Biochemist: The target is the DUF6455 domain-containing protein from Pseudooceanicola, and the binder is an antibody Fv.
Target sequence: MRTLGDTNTHVFLLKRMARATGADLSPMEEAAWSAAVTRCRSCACPGLCEAKLETAERTGDGMSEAPGFCENRDLLRSLRP
Starting antibody, heavy and light variable domains: VH: EVQLVQSGAEVKKPGASVKVSCKASGYTFTNFAIHWVRQAPGQGLEWMGRINAKNGVTNYAQKFQGRVTMTRDTSISTAYMELSRLRSDDTAVYYCARIPGGYWGQGTLVTVSS VL: QSVLTQPPSVSEAPRQRVTISCSGSSSLMGGDYLHWYQQLPGKAPKLLIYYVSERPAGVSDRFSGSKSGTSASLAISGLQSEDEADYYCAALDESTDVWVFGGGTKLTVL

Predicted complex (target, then binder):
């Protein structure tokens, strides 16, 4: 990705993905948080991310894990209780 | 760990109702819908419906519209499924589950016999 | 209308590979909301594959999923006797927000 996505947009997408997957972002230090947001801003398919989040939120089904395209998938898995 | 623990087996007569409970633990209950799936003896899995645990909105399979009621009590992290006007072909194991997730209750056998 | 079709049974020898098919309407198969469950005798179902091809943590890489058109497949390589089970596909019908399970496939390992 030549240009990083909007910071506020991707902070919001990351928080929504954490909720949808059951991850708890509260223990993250500032540096880890900044790195996670930057990875999210580099995403090639934020529209697909938004579509999957919409379905998870509309149905209430959530997600088993973040989709395979999500560069924060391993982080989010590690932050589940 | 994530657990879904269901109420015990029930024996009912035709025309009665049954209410099965599903107590969740190990996760934030309101983050994930609770689904109900049944399995008659020797048969496949049959999706009955879901309840959105956050807002209580339900979606039911058309076959069960008018006979099933799904509810939840967020204060005790528990979902309920009530099936009314029971008949013999409602004999099945009833599961609660998170879908698409990998967490299923142990199942509740409901036997309907005259 | 909204039906997922699976073969009723498949069989294969130990250490070999087997595939189980799942087909349905475009409203069921057009999206990525297709999952596979394993049910051992007397047990509750267990998630094997979600979103067509993703494995949950703890599921062996012997299990894989794919989809082409209106058909999805679960593949199991290196068959072991403990793989004998019933296998179900499930999908979200995005037009109605209801889930549908396939009829199930009984796997026998010879």
């Amino acid at each position: 990705m030549r240009t990083l996505g909007d910071t506020n947009t991707h902070v919001f997408l990351l928080k929504r993905m954490a909720r949808a997957t059951g991850a708890d972002l509260s223990p993250m230090e500032e540096a880890a948080w900044s790195a996670a947001v930057t990875r999210c801003r580099s995403c090639a398919c934020p529209g697909l991310c938004e579509a999957k989040l919409e379905t998870a939120e509309r149905t209430g089904d959530g997600m088993s894990e973040a989709p395979g395209f999500c560069e924060n998938r391993d982080l989010l898995r590690s932050l589940r209780p | 760990e994530v657990q879904l623990v269901q109420s015990g087996a029930e024996v009912k007569k035709p025309g009665a109702s049954v209410k099965v409970s599903c107590k969740a633990s190990g996760y934030t209950f309101t983050n994930f819908a609770i689904h109900w799936v049944r399995q008659a003896p020797g048969q496949g899995l049959e999706w009955m419906g879901r309840i959105n645990a956050k807002n209580g909105v339900t979606n039911y399979a058309q076959k069960f519209q008018g006979r099933v009621t799904m509810t939840r009590d967020t204060s005790i992290s528990t979902a309920y499924m009530e099936l009314s006007r029971l008949r013999s072909d409602d004999t099945a194991v009833y599961y609660c589950a998170r879908i698409p997730g990998g967490y299923w209750g142990q199942g509740t056998l409901v036997t309907v016999s005259s | 209308q909204s039906v997922l079709t699976q073969p009723p049974s498949v069989s294969e020898a130990p250490r070999q590979r087997v595939t189980i098919s799942c087909s349905g309407s475009s409203s069921l198969m057009g999206g990525d909301y297709l999952h596979w469950y394993q049910q051992l005798p007397g047990k509750a179902p267990k998630l094997l594959i979600y979103y067509v091809s993703e494995r949950p943590a703890g599921v062996s890489d012997r299990f894989s999923g794919s989809k082409s058109g209106t058909s999805a497949s679960l593949a199991i390589s290196g068959l072991q006797s403990e793989d004998e089970a019933d296998y179900y596909c499930a999908a979200l019908d995005e037009s109605t927000d209801v889930w549908v399970f396939g009829g199930g496939t009984k796997l026998t390992v010879l």
Residues are numbered sequentially along each chain, and both the structures and the effects discussed here come from a structure prediction model, with no binding measured.
The first step makes three swaps: heavy Thr30Glu in H1, heavy Pro100Gly in H3 and light Arg55Lys in L2. Thr30 grazes the target's Arg19, Pro100 lightly meets Asp61, Gly62 and Ser64 on its loop, and light Arg55 brushes Arg73. Would the binder bind better or worse after these?

Structural biologist: Worse, apparently, in the model's ranking, so the parent sequence stays as it is. Gly100 gains a backbone hydrogen bond to the target's Ser64, but Glu30 and Lys55 find no lasting partner, and light Tyr33 loses its hydrogen bond to Thr55. One possible reason is that glycine gives up proline's rigidity and loosens the H3 loop.

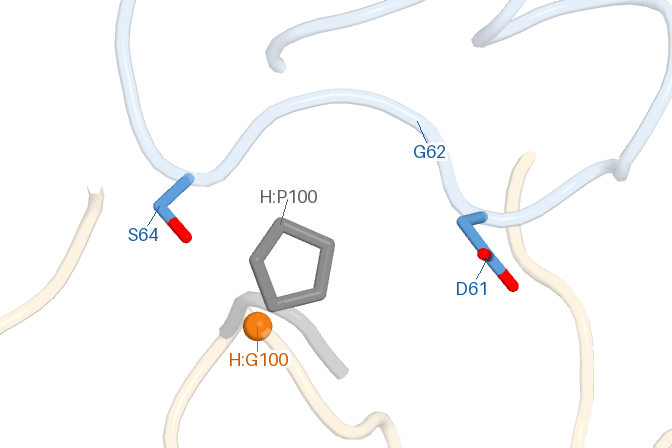
Heavy Pro100Gly, with the old side chain in gray, the new residue in orange and the target's Asp61, Gly62 and Ser64 in blue. Here and below, any dashes link polar atoms that lie close in one sampled model; some don't hold up in repeat predictions, and the text doesn't count them.

Biochemist: Next, heavy Pro100Lys comes with light Tyr50Phe. Light Tyr50 is a framework residue that lies against the target's Ser64 and Glu65 and hydrogen-bonds to Glu65 and Arg73. Is this variant going to bind the target worse?

Structural biologist: Yes, much worse by the prediction, and the parent sequence is kept. The model can't settle on a placement for the variant, so there are no new contacts to read. Lysine, like glycine, lacks proline's stiff ring, which may matter here, but the two swaps can't be separated.

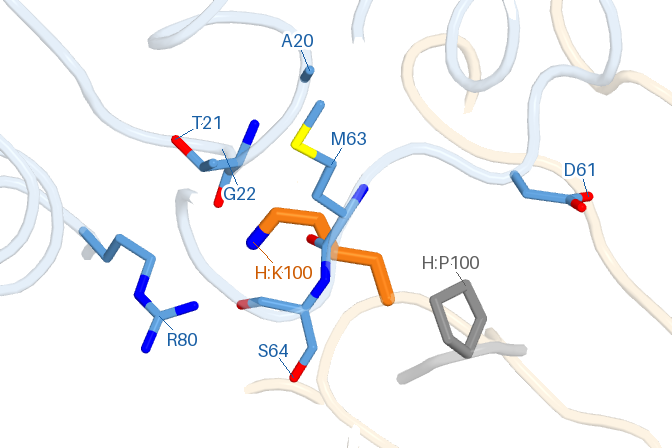
Heavy Pro100Lys, laid onto the earlier design's pose, near the target's Asp61, Met63, Ser64 and Arg80.

Biochemist: Now heavy Phe32His in H1 and light Leu92Tyr in L3. Phe32 nestles against the target's Ala20, Thr21, Gly22 and Gly62, while Leu92 only skims Thr55. How would binding to the target shift if the binder took on both?

Structural biologist: It would likely weaken, and by a lot, so neither swap is carried forward. Again the predicted placement is too uncertain to list contacts. Histidine is more polar than phenylalanine, which probably suits that small, mostly nonpolar patch less well.

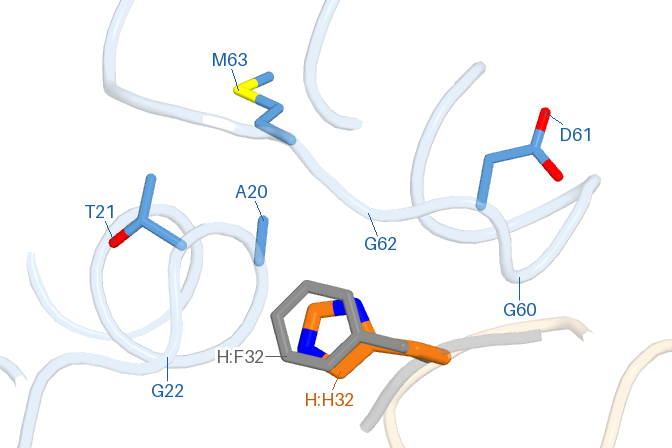
Heavy Phe32His beside the target's Ala20, Thr21, Gly22 and Gly62.

Biochemist: This step has heavy Arg50Ser in H2, light Tyr50Leu and light Tyr51Phe. Heavy Arg50 rests on the target's Thr59 and forms a salt bridge with Asp61. Light Tyr50 has the contacts already described, and Tyr51, in L2, lightly touches Gly62, Met63 and Glu65. How is the thermodynamic favourability of binding affected?

Structural biologist: It goes down sharply, according to the model, and the parent sequence is unchanged. There is no dependable pose to inspect. Serine carries no charge to pair with the target's Asp61, a plausible contributor, though three swaps arrive together.

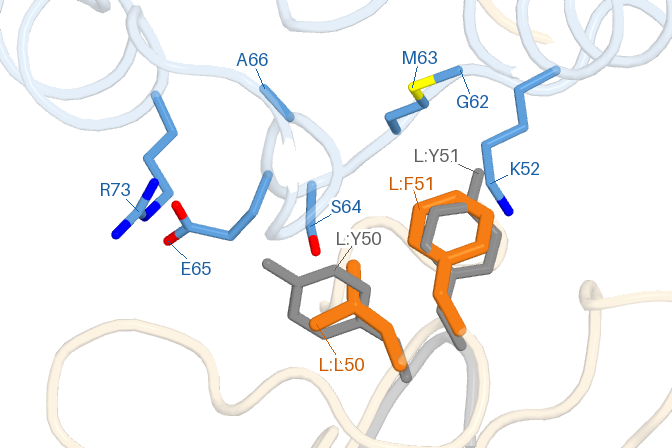
Light Tyr50Leu and Tyr51Phe near the target's Lys52, Met63, Glu65 and Arg73.

Biochemist: Take heavy Phe32Leu, light Arg55Asn and light Trp99Tyr. Phe32 and Arg55 have the contacts we've covered, and Trp99, in L3, hydrogen-bonds to the target's Asp61. Would the binder bind better or worse after this step?

Structural biologist: Far worse, it's predicted, and the parent sequence stands. Leu32 now only skims Gly60, Asp61 and Gly62, Tyr99 merely brushes Asp61, and Asn55 has no lasting contact. On the light chain, Tyr33 loses its bond to Thr55 and Glu54 its bond to the backbone of Gly68. Leucine lacks phenylalanine's flat aromatic ring, which may explain the thinner contact at 32.

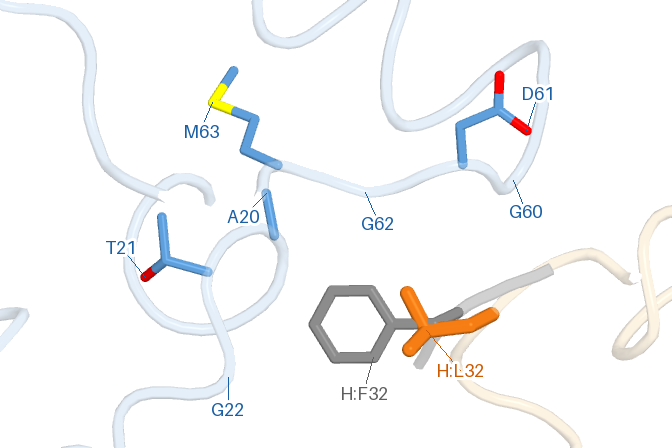
Heavy Phe32Leu beside the target's Ala20, Thr21, Gly22 and Gly62.

Biochemist: What about light Met29Leu in L1, with Thr96Ile and Asp97Glu in L3? Met29 and Thr96 make no steady contact. Asp97 forms a salt bridge with the target's Arg58 and leans on Thr59. Is this variant going to bind the target worse?

Structural biologist: Yes, much worse in the prediction, so all three are dropped. The model offers no reliable arrangement. Glutamate keeps the negative charge, so if Asp97Glu is to blame, its extra length may be the problem.

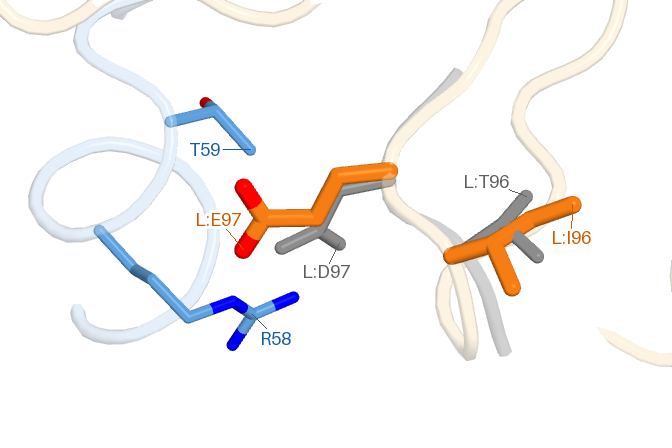
Light Asp97Glu and Thr96Ile, laid onto the earlier design's pose, near the target's Arg58 and Thr59.

Biochemist: Then heavy Asn31Leu and Ala33Gly, both in H1, with light Tyr50Leu. Asn31 grazes the target's Arg19, Gly22 and Gly60. Ala33 shares a backbone hydrogen bond with Gly60 and sits against it. How would binding to the target shift?

Structural biologist: It would probably not shift, as the model sees it, and the parent sequence is retained. Leu31 settles against Arg19, and Gly33 keeps the backbone bond to Gly60. Leu50 only skims Ser64 and Glu65, without tyrosine's hydrogen bonds. Gains and losses may cancel, so losing light Tyr50 isn't necessarily ruinous.

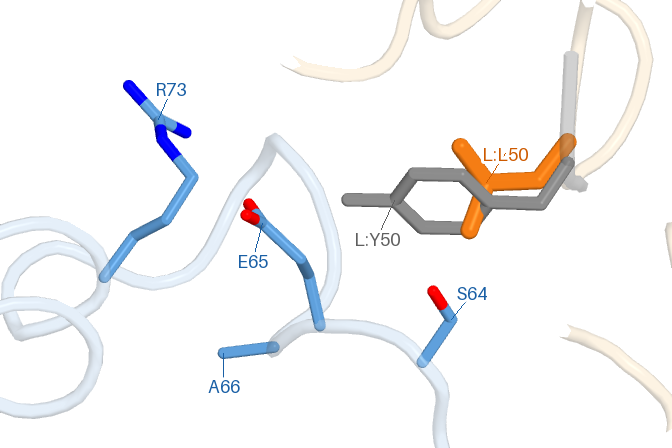
Light Tyr50Leu near the target's Ser64, Glu65, Ala66 and Arg73.

Biochemist: This step combines heavy His35Tyr in H1, light Asp32Met in L1 and light Tyr50Arg. His35 hydrogen-bonds to the target's Asp61, Asp32 forms a salt bridge with Lys52, and Tyr50 bonds to Glu65 and Arg73. How is the thermodynamic favourability of binding affected?

Structural biologist: It goes down steeply, by the model's estimate, and the parent sequence remains. No trustworthy pose emerges. Arginine at light 50 would bring positive charge near the target's Arg73, a likely source of repulsion, but the other two swaps could matter as much.

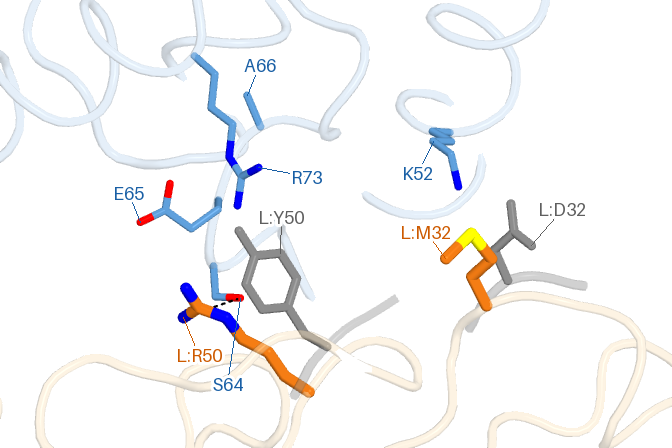
Light Tyr50Arg and Asp32Met near the target's Lys52, Glu65 and Arg73.

Biochemist: Consider heavy Phe32Thr, heavy Pro100Ser and light Tyr33Phe. Phe32 and Pro100 are as before, and light Tyr33, in L1, both leans on and hydrogen-bonds to the target's Thr55. Would the binder bind better or worse?

Structural biologist: Much worse, the prediction suggests, and none of the three is kept. The variant's placement is left unresolved. Threonine is smaller than phenylalanine and not aromatic, so it probably fills the patch by Ala20 and Thr21 poorly.

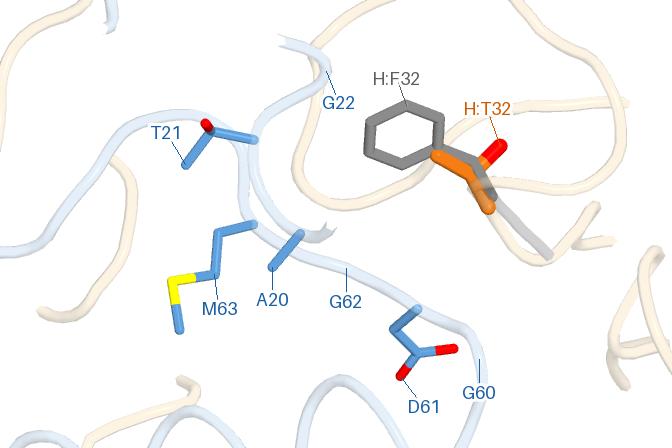
Heavy Phe32Thr, laid onto the earlier design's pose, beside the target's Ala20, Thr21, Gly22 and Gly62.

Biochemist: Now heavy Lys54Glu in H2, with light Met29Ile and Thr96Val. Lys54 sits close to the target's Arg19, positive beside positive, while the two light-chain residues have no steady contact. Is this variant going to bind the target worse?

Structural biologist: No, better, the model predicts, and all three swaps enter the parent sequence. Glu54 forms a salt bridge with Arg19, so a likely reason is that repulsion becomes attraction. Ile29 and Val96 still have no steady contact, though their share can't be ruled out. Light Tyr50 also gains a hydrogen bond to the backbone of the target's Ala66.

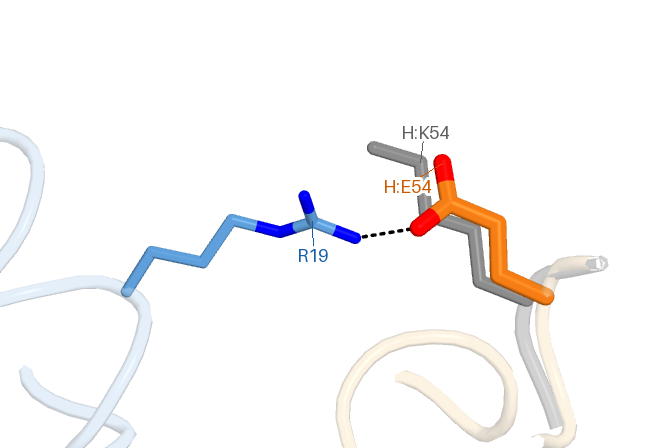
Heavy Lys54Glu facing the target's Arg19.

Biochemist: From that new parent sequence come light Asp32Glu, Tyr50Arg and Asp97Lys. The two aspartates hold salt bridges, Asp32 with the target's Lys52 and Asp97 with Arg58. Tyr50 bonds to Glu65, Arg73 and the backbone of Ala66. How would binding to the target shift?

Structural biologist: It would likely weaken greatly, in the model's view, so the parent sequence isn't altered. The pose is too doubtful to interpret. Lysine at 97 would set positive charge against the target's Arg58, which probably hurts, as may arginine at 50 near Arg73.

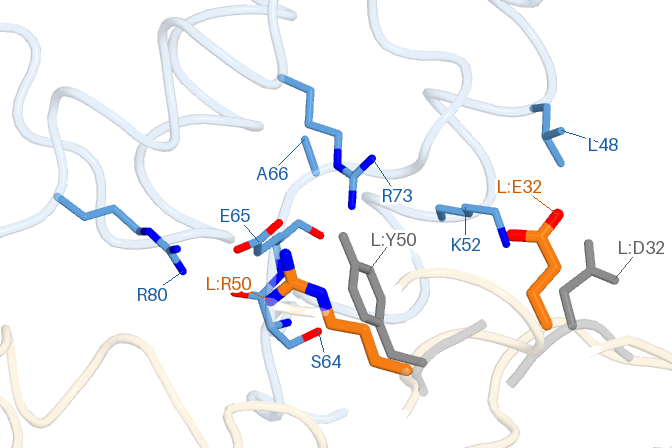
Light Tyr50Arg and Asp32Glu, laid onto the earlier design's pose, near the target's Lys52, Glu65 and Arg73.

Biochemist: Next are light Leu28Asn in L1 and light Glu54Asp in L2. Leu28 has no steady contact. Glu54 hydrogen-bonds to the backbone of the target's Gly68 and forms a salt bridge with Arg73. How is the thermodynamic favourability of binding affected?

Structural biologist: It goes up, on the model's ranking, and both swaps join the parent sequence. Asp54 keeps the bond to Gly68 but loses the salt bridge with Arg73, Asn28 still has no steady partner, and light Tyr51 now rests on Met63. These contacts don't clearly account for the gain.

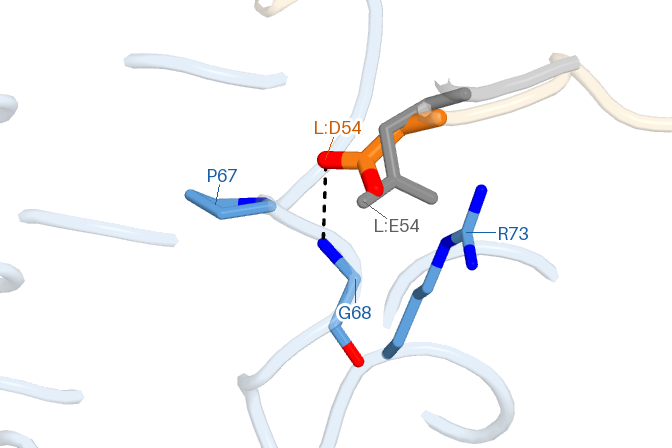
Light Glu54Asp near the target's Pro67, Gly68 and Arg73.

Biochemist: On that updated parent sequence, the step is light Asp32Ser, Tyr33Asp and Tyr51Ser. Asp32 now only grazes the target's Lys52. Tyr33 lies against Lys52 and Thr55 and hydrogen-bonds to Thr55, and Tyr51 covers Lys52, Met63 and Pro67. Would the binder bind better or worse?

Structural biologist: Better, according to the prediction, and all three are carried forward. Asp33 forms a salt bridge with Lys52, Ser32 has no lasting contact, and Ser51 just brushes Lys52. The well-placed opposite charge at 33 may outweigh the lost tyrosine contacts, though the swaps aren't isolated.

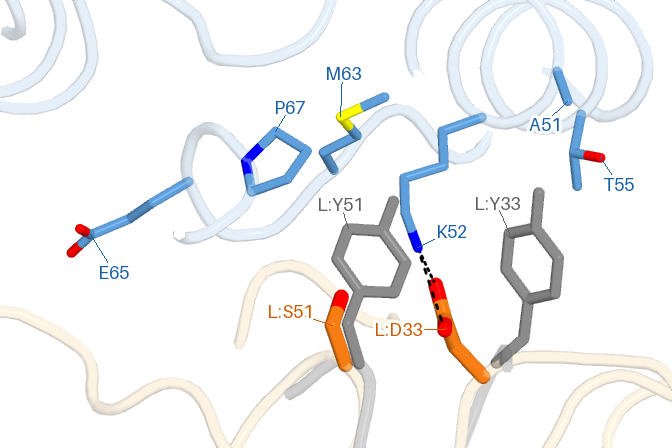
Light Tyr33Asp and Tyr51Ser near the target's Lys52, Thr55, Met63 and Pro67.

Biochemist: With those included, try heavy Phe32Leu, light Tyr50Phe and light Pro56Leu. Phe32 still covers Ala20 to Gly22 and Gly62. Tyr50 lies on Ser64, Glu65 and Ala66, bonding to Arg73 and the backbone of Ala66, and Pro56, in L2, grazes Glu65 and Arg77. Is this variant going to bind the target worse?

Structural biologist: Yes, worse, the model indicates, and the parent sequence holds. Leu32 has only glancing contacts, and Phe50 keeps Ser64 and Glu65 but not the hydrogen bonds. Leu56 settles on Glu65, and heavy Tyr103 gains a bond to Arg80. Phenylalanine has no hydroxyl, so the lost polar contacts at 50 may contribute.

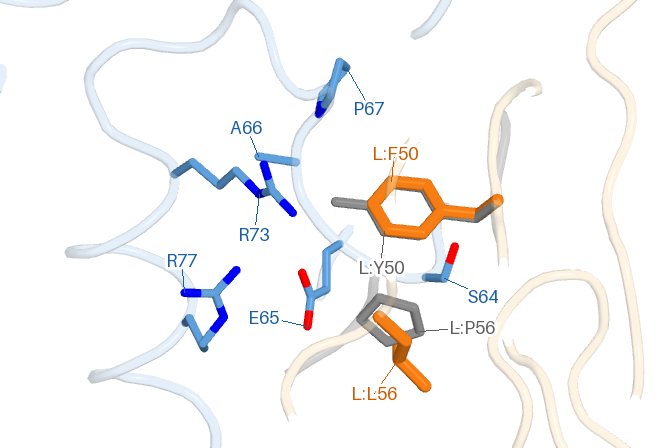
Light Tyr50Phe and Pro56Leu near the target's Ser64, Glu65, Arg73 and Arg77.

Biochemist: The next step is heavy Pro100Leu, light Tyr50Trp and light Ala57Thr. Pro100 still makes only light contacts, now including Met63. Ala57, in L2, has a backbone hydrogen bond to the target's Glu65 and sits on Arg77. How would binding to the target shift?

Structural biologist: It would probably weaken, the prediction says, and the parent sequence is unchanged. Leu100 reaches Met63 and shares a backbone bond with Ser64. Trp50 covers Met63 to Glu65 and Pro67 but loses tyrosine's hydrogen bonds, while Thr57 adds bonds to Glu65 and Arg77. More contact doesn't bring a better ranking, and the contacts don't fully explain why.

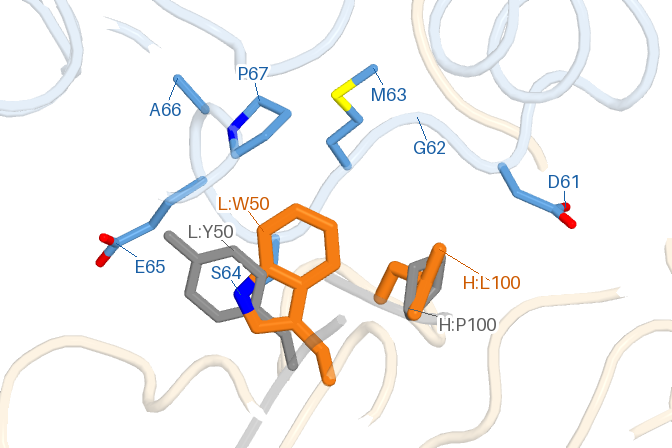
Light Tyr50Trp and heavy Pro100Leu near the target's Met63, Ser64, Glu65 and Pro67.

Biochemist: Which sequence comes out best overall?

Structural biologist: The parent sequence as it stood after light Asp32Ser, Tyr33Asp and Tyr51Ser. It's predicted to bind far better than the start, with a confidently modelled interface.
Final antibody, heavy and light variable domains: VH: EVQLVQSGAEVKKPGASVKVSCKASGYTFTNFAIHWVRQAPGQGLEWMGRINAENGVTNYAQKFQGRVTMTRDTSISTAYMELSRLRSDDTAVYYCARIPGGYWGQGTLVTVSS VL: QSVLTQPPSVSEAPRQRVTISCSGSSSNIGGSDLHWYQQLPGKAPKLLIYSVSDRPAGVSDRFSGSKSGTSASLAISGLQSEDEADYYCAALDESVDVWVFGGGTKLTVL

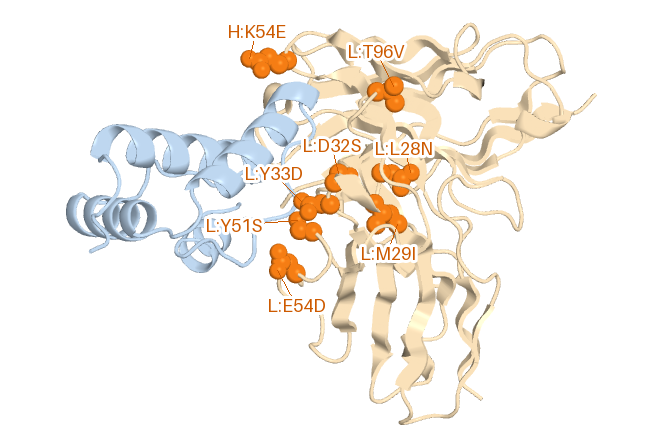
The whole final complex, with the target in pale blue, the binder in pale orange and the side chains that differ from the start as orange spheres.

Biochemist: So what does this target want from a binder?

Structural biologist: The predictions favor negative charge opposite its basic residues: heavy Glu54 for Arg19, light Asp33 for Lys52 and light Asp97 for Arg58. Length seems to matter too, since Asp97Glu fares badly, though in company. Heavy Arg50 and His35 and light Trp99 all meet the target's Asp61, and every step that replaces one of them falls far behind.

Biochemist: And the less charged positions?

Structural biologist: Heavy 32 favors phenylalanine against Ala20 to Gly22, as histidine, leucine and threonine all appear in weaker variants. Heavy 100 favors proline over glycine, lysine, serine or leucine. Light 50 seems best as tyrosine, able to lie flat on the loop and hydrogen-bond, yet leucine is tolerated once, so that preference is softer. What to avoid is positive charge facing Arg19, Arg58 or Arg73, and extra bulk added just to gain contact. Most of these swaps came in groups, so each lesson is a lead to test singly.